Reading a minibinder interface on a DUF2794 protein

The binder covers a surface where a helix lies beside a strand, offering exposed hydrophobic side chains, charged groups and a stretch of open backbone. This surface belongs to the target, a DUF2794 domain-containing protein from Alphaproteobacteria. All structures and effects described here come from computation, with no experiment behind them.

Target sequence: MSHMNVTRKQTKAFYFSRAELSVILSAYATRVANSDWRDYALDHIANCAIFSIFRHTHEQPLFTIEKHRQKGKDKALFMLRDRQKILFKGTKLSDLISYLHRLPRLVK

Starting binder, 94 residues: DKEELLKEVVEILEELLEKYFEKIDKKLKKLPKDDPKAKKARKLFEKVKKDNYKKLKEFAEKNKKKPGSIRGEPFDDDSEDFQELQRLLKELLQ

The two are predicted to dock like this:
């Protein structure tokens, strides 16, 4: 079998841009009103970049910020999830970050 | 391309850390030079800076050596030294 045919395909993993990372990491670093955000993970896969925020290492994430490639569209879709549901969905990361800052603190 | 992504992440975190320490430095410069608590706060600040840059460097090195996602705690911002510094600043600035 030959795979030497020239084919132009989108084969790169899907990433946050430098500007998007700066916004996300800045939000993480400033820690809205509480130091419960102890750890994070940054993952990227074929159609999604994921930034996970943890209360403690080895627990389930408190929140995930996700950037999804949208089939047939120019703009990515940003989602904020907690452990159970989608809290925000939109095409502007700035709107997601604003929503995150407005969330009440989860006290346990 | 993890190496390039990690370089960008570390650069951003470094910039954030520098901006944060600039704010603390400005607060410390307002304090009386000969106040014993102010002297303690300045000494502690230098240790806190050193420890946080060391932790960021360790974060970068650990992520270079491991395959997979970039992860971990890049700063040492909940240490006893960091908390004591914040307490001293609060007392000295009322």
């Amino acid at each position: 079998m030959s795979h030497m045919n020239v084919t132009r395909k989108q084969t790169k993993a899907f990433y946050f841009s430098r500007a998007e990372l700066s916004v996300i990491l800045s939000a993480y670093a400033t820690r809205v009103a509480n130091s419960d955000w102890r750890d994070y993970a940054l993952d990227h896969i074929a159609n999604c970049a994921i930034f996970s925020i943890f209360r403690h290492t080895h627990e389930q994430p408190l929140f995930t910020i996700e950037k999804h490639r949208q089939k047939g569209k120019d703009k990515a879709l940003f989602m904020l999830r907690d452990r159970q549901k989608i809290l925000f969905k939109g095409t502007k990361l700035s709107d997601l970050i604003s929503y995150l800052h407005r969330l009440p603190r989860l006290v346990k | 391309d993890k190496e390039e992504l990690l370089k960008e992440v570390v650069e951003i975190l470094e910039e954030l850390l520098e901006k944060y320490f600039e704010k603390i430095d400005k607060k410390l410069k307002k304090l009386p030079k000969d106040d014993p608590k102010a002297k303690k706060a300045r000494k502690l600040f230098e240790k806190v800076k050193k420890d946080n840059y060391k932790k960021l460097k360790e974060f970068a090195e650990k992520n270079k050596k491991k395959p997979g996602s970039i992860r971990g705690e890049p700063f040492d911002d909940d240490s006893e030294d960091f908390q004591e510094l914040q307490r001293l600043l609060k007392e000295l600035l009322q």

The binder's first helix lies against target Arg18, Leu21, Ser22, Leu25 and Ser26. A binder loop follows the target strand, with Ile70 and Gly72 making backbone hydrogen bonds to target Leu42 and Tyr40. Each step makes replacements in the incumbent, the best binder so far, and is compared with it.

Q: Step 1 introduces Glu73Arg and Phe75Asp. What happens to binding?

A: Predicted binding stays put. Binder Glu73 rests against target Arg38 and Asp39, whereas arginine forms a salt bridge with Asp39 and a hydrogen bond with target Thr57. Binder position 75 gives up a faint touch on target Ala29. Binder Asp77 and Asp78 lose contacts with Arg38, which may offset the new charge pair.

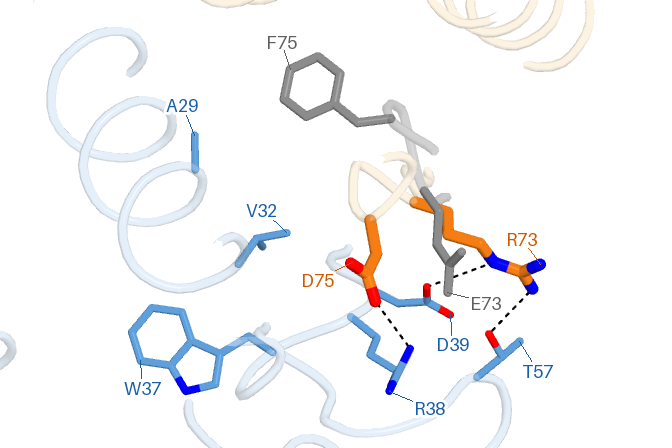
Glu73Arg and Phe75Asp near target Arg38, Asp39 and Thr57, with old side chains gray, new ones orange and target residues blue. Only one of the repeated predictions is pictured each time, with dashes for its possible hydrogen bonds; the text counts only contacts that most of the models share.

Q: Give a verdict on step 2, Leu5Glu with Leu16Ile: tighter, looser or the same?

A: About the same, by prediction. Glutamate keeps the leucine's contacts with target Tyr15 and Leu42 and adds a hydrogen bond to target His44. Isoleucine, like leucine, covers target Leu25 and Ser26, so both replacements seem to preserve the existing fit.

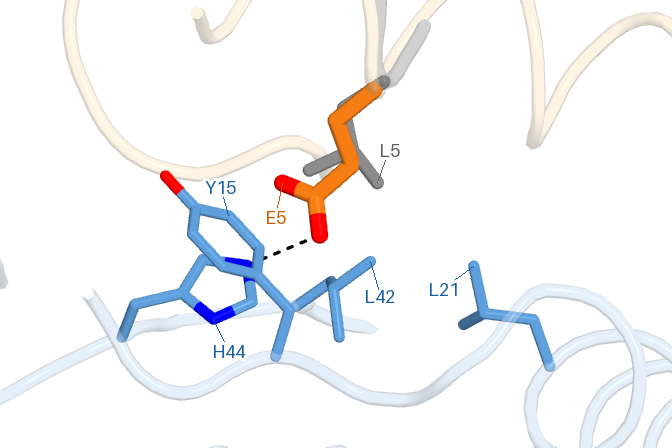
Leu5Glu beside target Tyr15, Leu42 and His44.

Q: How do Glu8Asp and Leu13Tyr, in step 3, alter recognition of the target?

A: Modelled recognition is essentially unchanged. The shorter acid stays against target Arg18 and adds a salt bridge. Tyrosine presses on target Tyr40 and hydrogen bonds to it, where leucine only grazes it. Binder Phe59 and Pro74 lose that same ring, suggesting an exchange of partners with little net gain.

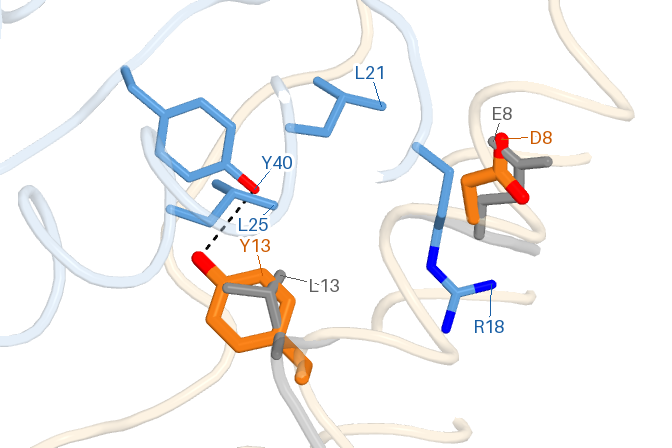
Glu8Asp and Leu13Tyr with target Arg18, Leu25 and Tyr40.

Q: Step 4 brings in Phe59Ser and Ser69Ile. What does binding do?

A: It is expected to hold level. Serine no longer reaches target Tyr40, while isoleucine trades a hydrogen bond to target Asp43 for packing against Ala41 and Asp43. Binder Arg71 also loses its salt bridge to target Asp39. The added nonpolar contact may compensate.

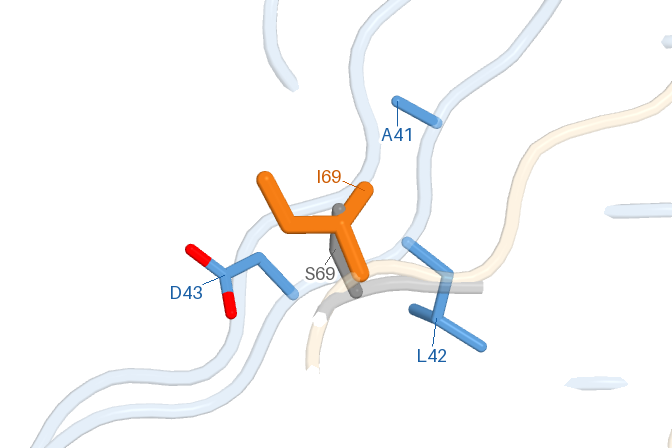
Ser69Ile beside target Ala41, Leu42 and Asp43.

Q: Step 5 combines Val9Leu, Glu11Tyr, Ile12Gln and Leu16Tyr. Tighter, looser or the same?

A: Far looser in the prediction, with no reliable placement of the binder. In the incumbent, Glu11 pairs with target Arg18, while Ile12 and Leu16 cover the patch around target Leu25. Removing the acid, making position 12 polar and enlarging its neighbours plausibly spoils this face, though no single replacement can be blamed.

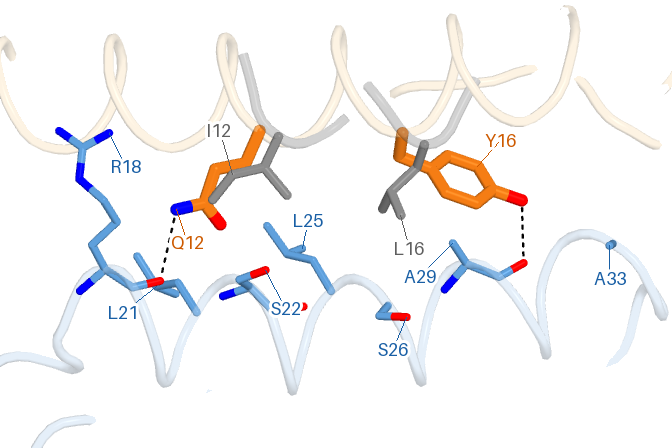
Ile12Gln and Leu16Tyr along target Arg18, Leu21, Ser22, Leu25 and Ser26.

Q: How does recognition respond to Glu8Ile, Ser69Ala and Pro74Glu in step 6?

A: Predicted recognition improves, and this becomes the incumbent. Proline lies against target Tyr28 and Tyr40. Glutamate instead meets target Val32 and engages Arg38 through a salt bridge and a backbone hydrogen bond. Unlike proline, it has a backbone NH to donate, which may help. Ile8 keeps contact with target Arg18, and Ala69 touches target Asp43 without the serine's hydrogen bond. The replacements share the credit.

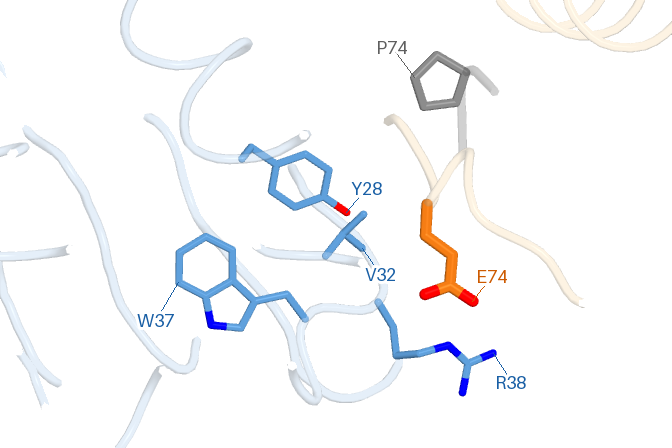
Pro74Glu near target Tyr28, Val32 and Arg38, with the old binder laid onto the new pose.

Q: What happens to binding when step 7 adds Leu5Lys, Arg71Ile and Glu73Ser?

A: Computed binding barely moves. Binder position 5 shifts from target Leu42 to Tyr15, and isoleucine takes over the arginine's contact with target Ala41. Serine turns a close approach of like charges at target Asp39 into a hydrogen bond, but binder Glu74 loses its salt bridge, perhaps cancelling the benefit.

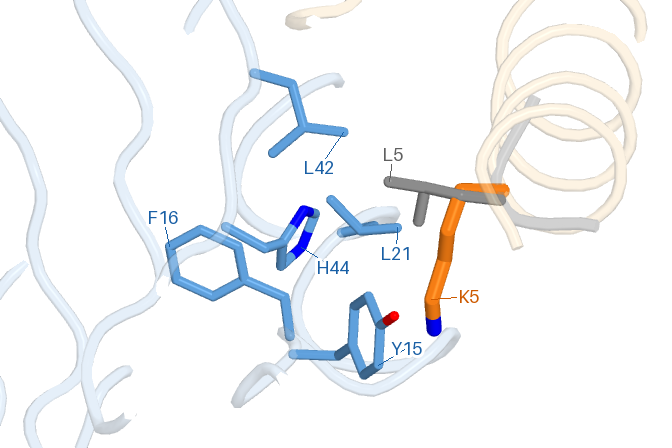
Leu5Lys among target Tyr15, Leu42 and His44.

Q: What is the verdict on step 8, with Leu5Asn, Leu13Ala, Ile70Lys and Glu74Gln?

A: Much looser, as modelled, and the binder finds no dependable pose. The incumbent's Leu5 and Ile70 both contact target Leu42, Leu13 meets target Leu25, and Glu74 pairs with target Arg38. Losing so much hydrophobic surface along with a charge pair probably costs too much.

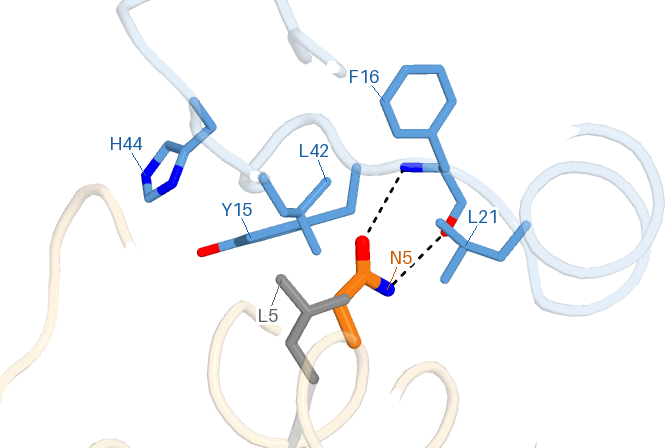
Leu5Asn near target Tyr15, Leu21 and Leu42.

Q: How do Leu5Val, Ile8Val and Arg71Val change recognition in step 9?

A: Recognition is predicted to stay much as it is. Val5 touches target Tyr15 and His44 instead of Leu42, Val8 still meets target Arg18, and Val71 only brushes target Ala41 and its surroundings. These positions appear to tolerate smaller side chains.

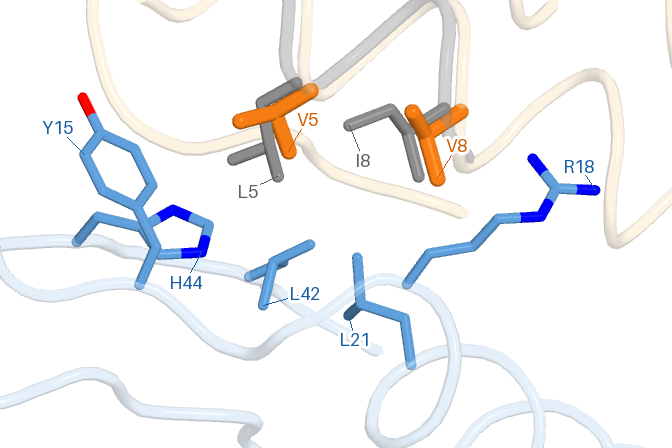
Leu5Val and Ile8Val with target Tyr15, Arg18, Leu42 and His44.

Q: Suppose Gly72Ala and Asp76Asn go in at step 10. What happens to binding?

A: Predicted binding decreases. Alanine keeps the backbone hydrogen bond to target Tyr40 and adds packing there, while position 76 has no lasting contact either way. However, binder Glu74 loses its contact with target Val32 and its backbone bond to Arg38. The loop may be resettling, and either replacement could be responsible.

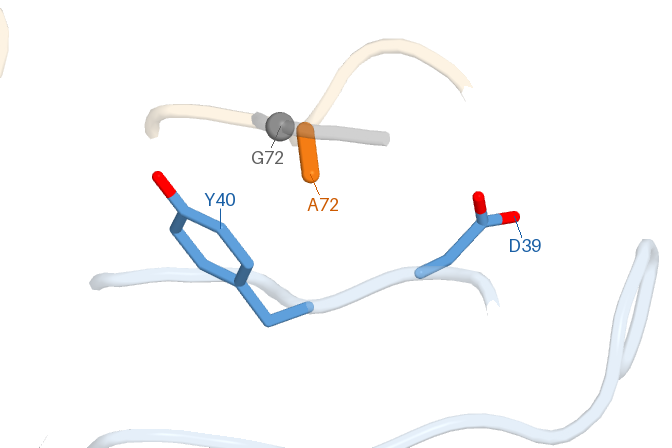
Gly72Ala beside target Asp39 and Tyr40.

Q: Is step 11, with Leu13Thr, Leu17His, Asp77Arg and Asp78Gln, tighter, looser or the same?

A: Tighter by prediction, making it the new incumbent. Arg77 reaches target Ala33, where the aspartate has no stable contact. Thr13 sits more lightly on target Leu25 than leucine does, and positions 17 and 78 make no sustained contact before or after. These small changes do little to explain the gain.

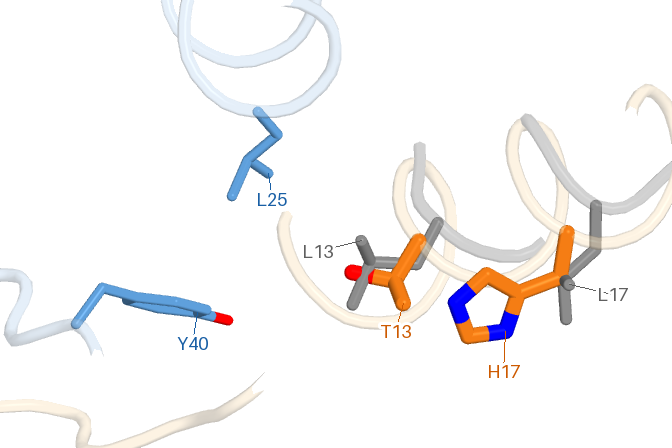
Leu13Thr and Leu17His with target Leu25 and Tyr40.

Q: What do Leu5Val, Ile12Tyr, Glu74Trp and Arg77Val do to recognition in step 12?

A: Modelled recognition worsens sharply. Tyr12 keeps target Ser22 and Leu25 but loses the isoleucine's contacts with Arg18 and Leu21. Val5 trades target Tyr15 and Leu42 for His44, and Val77 leaves target Ala33. Trp74 gains contacts with target Tyr28, Ala29 and Val32, apparently too little to compensate. A poorly fitting ring at position 12 is one plausible cause.

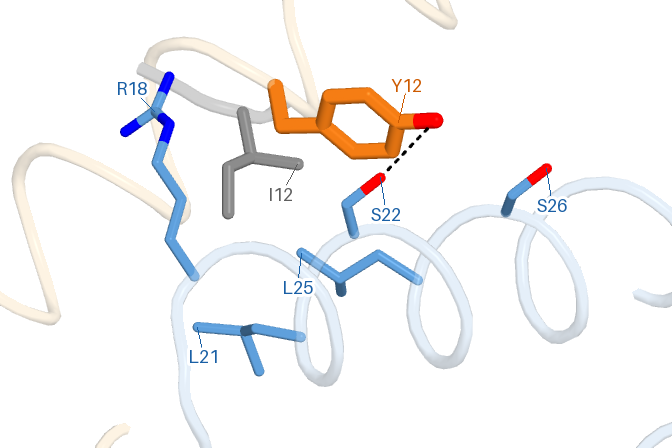
Ile12Tyr against target Arg18, Leu21, Ser22 and Leu25.

Q: Step 13 introduces Thr13Ser, Phe59Trp and Glu74Trp. Where does binding go?

A: It is computed to fall. Ser13 loses the threonine's light touch on target Leu25 and Tyr40, and Trp59 only skims Tyr40, as phenylalanine does. This time Trp74 finds no stable partner, giving up the glutamate's faint contacts. The extra bulk seems to buy no packing.

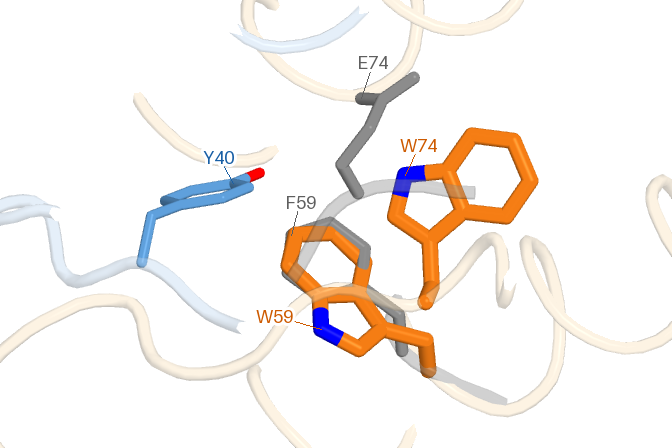
Glu74Trp and Phe59Trp around target Tyr40, with the old binder laid onto the new pose.

Q: Give a verdict on step 14: Leu5Asn, Arg71Met and Gly72Leu.

A: Far looser, according to a prediction that cannot place the binder reliably. The incumbent's Leu5 covers target Tyr15 and Leu42, Arg71 meets target Ala41 and Phe54, and Gly72 bonds to the backbone of target Tyr40. Asn5 also appears in step 8, making it a suspect, but never appears alone.

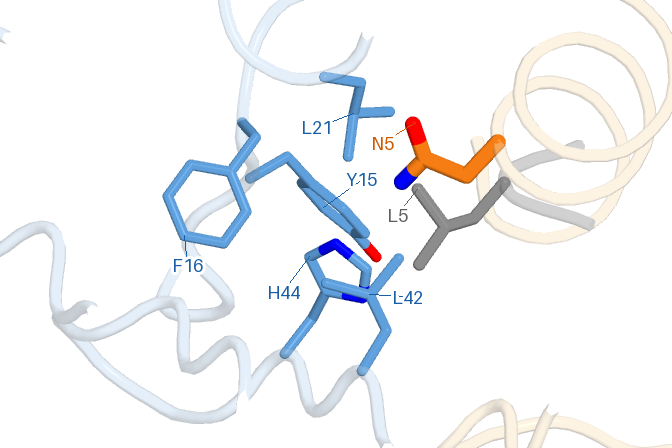
Leu5Asn with target Tyr15, Leu42 and His44.

Q: In step 15, how do Phe59Leu and Gly72Met alter recognition?

A: Predicted recognition is about unchanged. Leucine gives up a marginal touch on target Tyr40, while methionine packs against that residue and retains the glycine's backbone bond. Position 72 can therefore hold a sizeable side chain, so bulk alone is unlikely to explain steps 10 and 14.

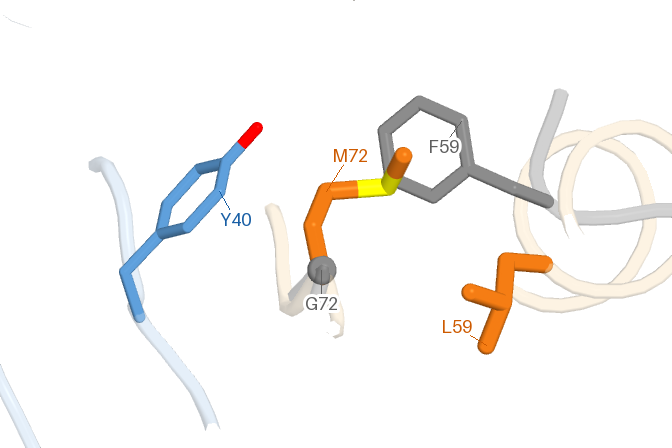
Gly72Met and Phe59Leu around target Tyr40.

Q: Step 16 makes Arg71Thr and Arg77Thr. What happens to binding?

A: Binding is predicted to increase, and this design takes over as incumbent. Thr71 keeps target Ala41 but releases Phe54, and Thr77 has only a light touch on target Ala33. Meanwhile, binder Phe59 and Glu74 settle against target Tyr40. Threonine suits extended backbone, and the shorter side chains may let the loop seat better.

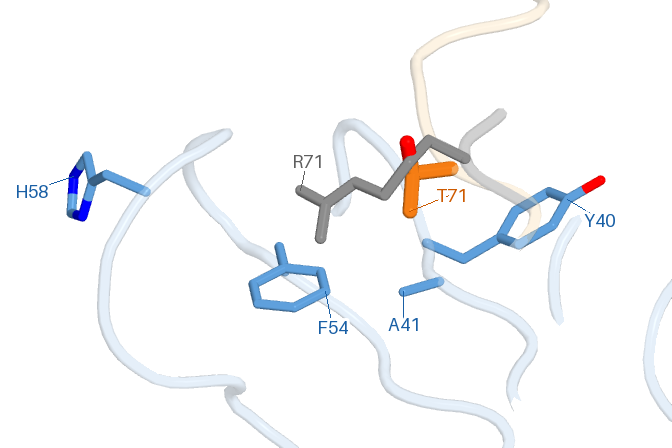
Arg71Thr near target Tyr40, Ala41 and Phe54.

Q: Tighter, looser or the same for step 17, Leu16Ile with Phe59Glu?

A: Looser, as computed. Isoleucine again preserves contact with target Leu25 and Ser26. Glutamate loses the phenylalanine's hold on target Tyr40, binder Glu74 also leaves that ring, and binder Ile70 stops packing on target Leu42. Since Leu16Ile is tolerated in step 2, and serine and leucine at position 59 in other steps, the new charge is the likelier problem.

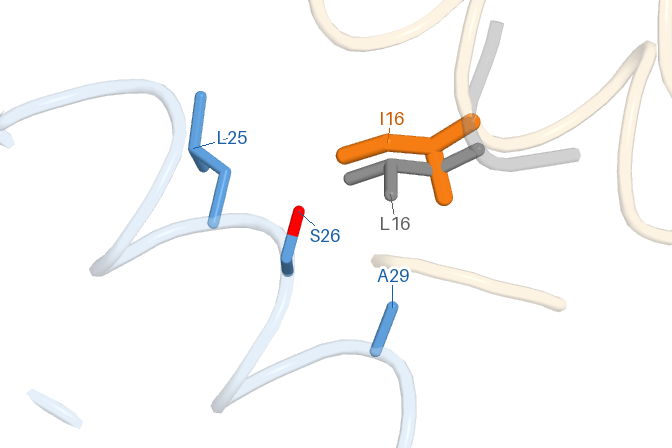
Leu16Ile beside target Leu25, Ser26 and Ala29.

Q: How is recognition affected in step 18 by Asp1Gln, Leu5Ala, Ala69Thr and Gln78Arg?

A: It is predicted to worsen greatly. Thr69 adds contact with target Ala41 and a hydrogen bond to Asp43, and position 1 stays marginal. But Ala5 loses target Leu42 and hardly reaches His44, while Arg78 puts positive charge beside target Arg38, where glutamine packs. Binder Phe59 and Glu74 also leave target Tyr40. Lost packing and repulsion probably outweigh the new bond.

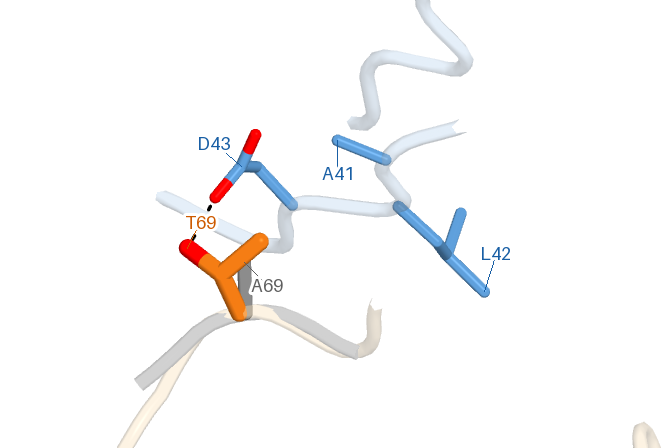
Ala69Thr beside target Ala41, Leu42 and Asp43.

The best design is the one from step 16, with a confidently modelled interface and far better predicted binding than the start. It carries Glu8Ile, Leu13Thr, Leu17His, Ser69Ala, Arg71Thr, Pro74Glu, Asp77Thr and Asp78Gln.

Final binder: DKEELLKIVVEITEELHEKYFEKIDKKLKKLPKDDPKAKKARKLFEKVKKDNYKKLKEFAEKNKKKPGAITGEEFDTQSEDFQELQRLLKELLQ

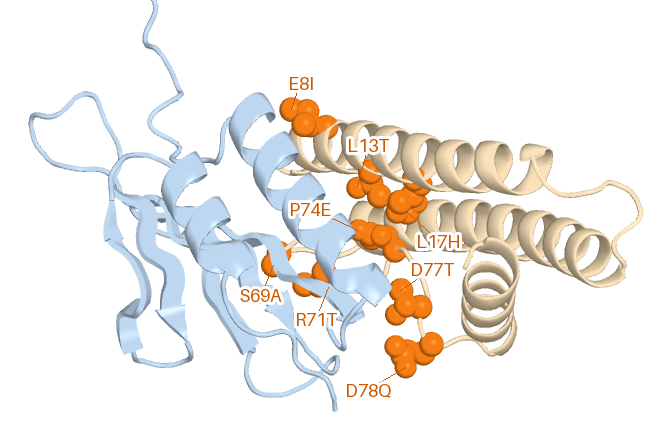
The whole final complex, with the target pale blue, the binder pale orange and side chains that differ from the start as orange spheres.

Along the target helix, the predictions favor aliphatic side chains at binder positions 12 and 16, covering the patch around target Leu25. Target Arg18 is well served by an acid at binder position 11 and nonpolar contact from position 8. Binder position 5 accepts several side chains, with leucine reaching target Leu42 and His44.

Along the strand, they favor backbone pairing from binder Ile70 and Gly72 to target Leu42 and Tyr40, with compact residues at binder positions 69 and 71. Binder Phe59 and Glu74 pack against Tyr40, and neutral Gln78 lies beside target Arg38.

The predictions argue against glutamine or tyrosine at binder position 12, asparagine or alanine at 5, glutamate at 59, lysine at 70, tryptophan at 74 and arginine at 78. Each appears only alongside other replacements, so these warnings are inferences. Overall, they favor keeping the hydrophobic patch covered and the strand paired over adding an isolated hydrogen bond or salt bridge.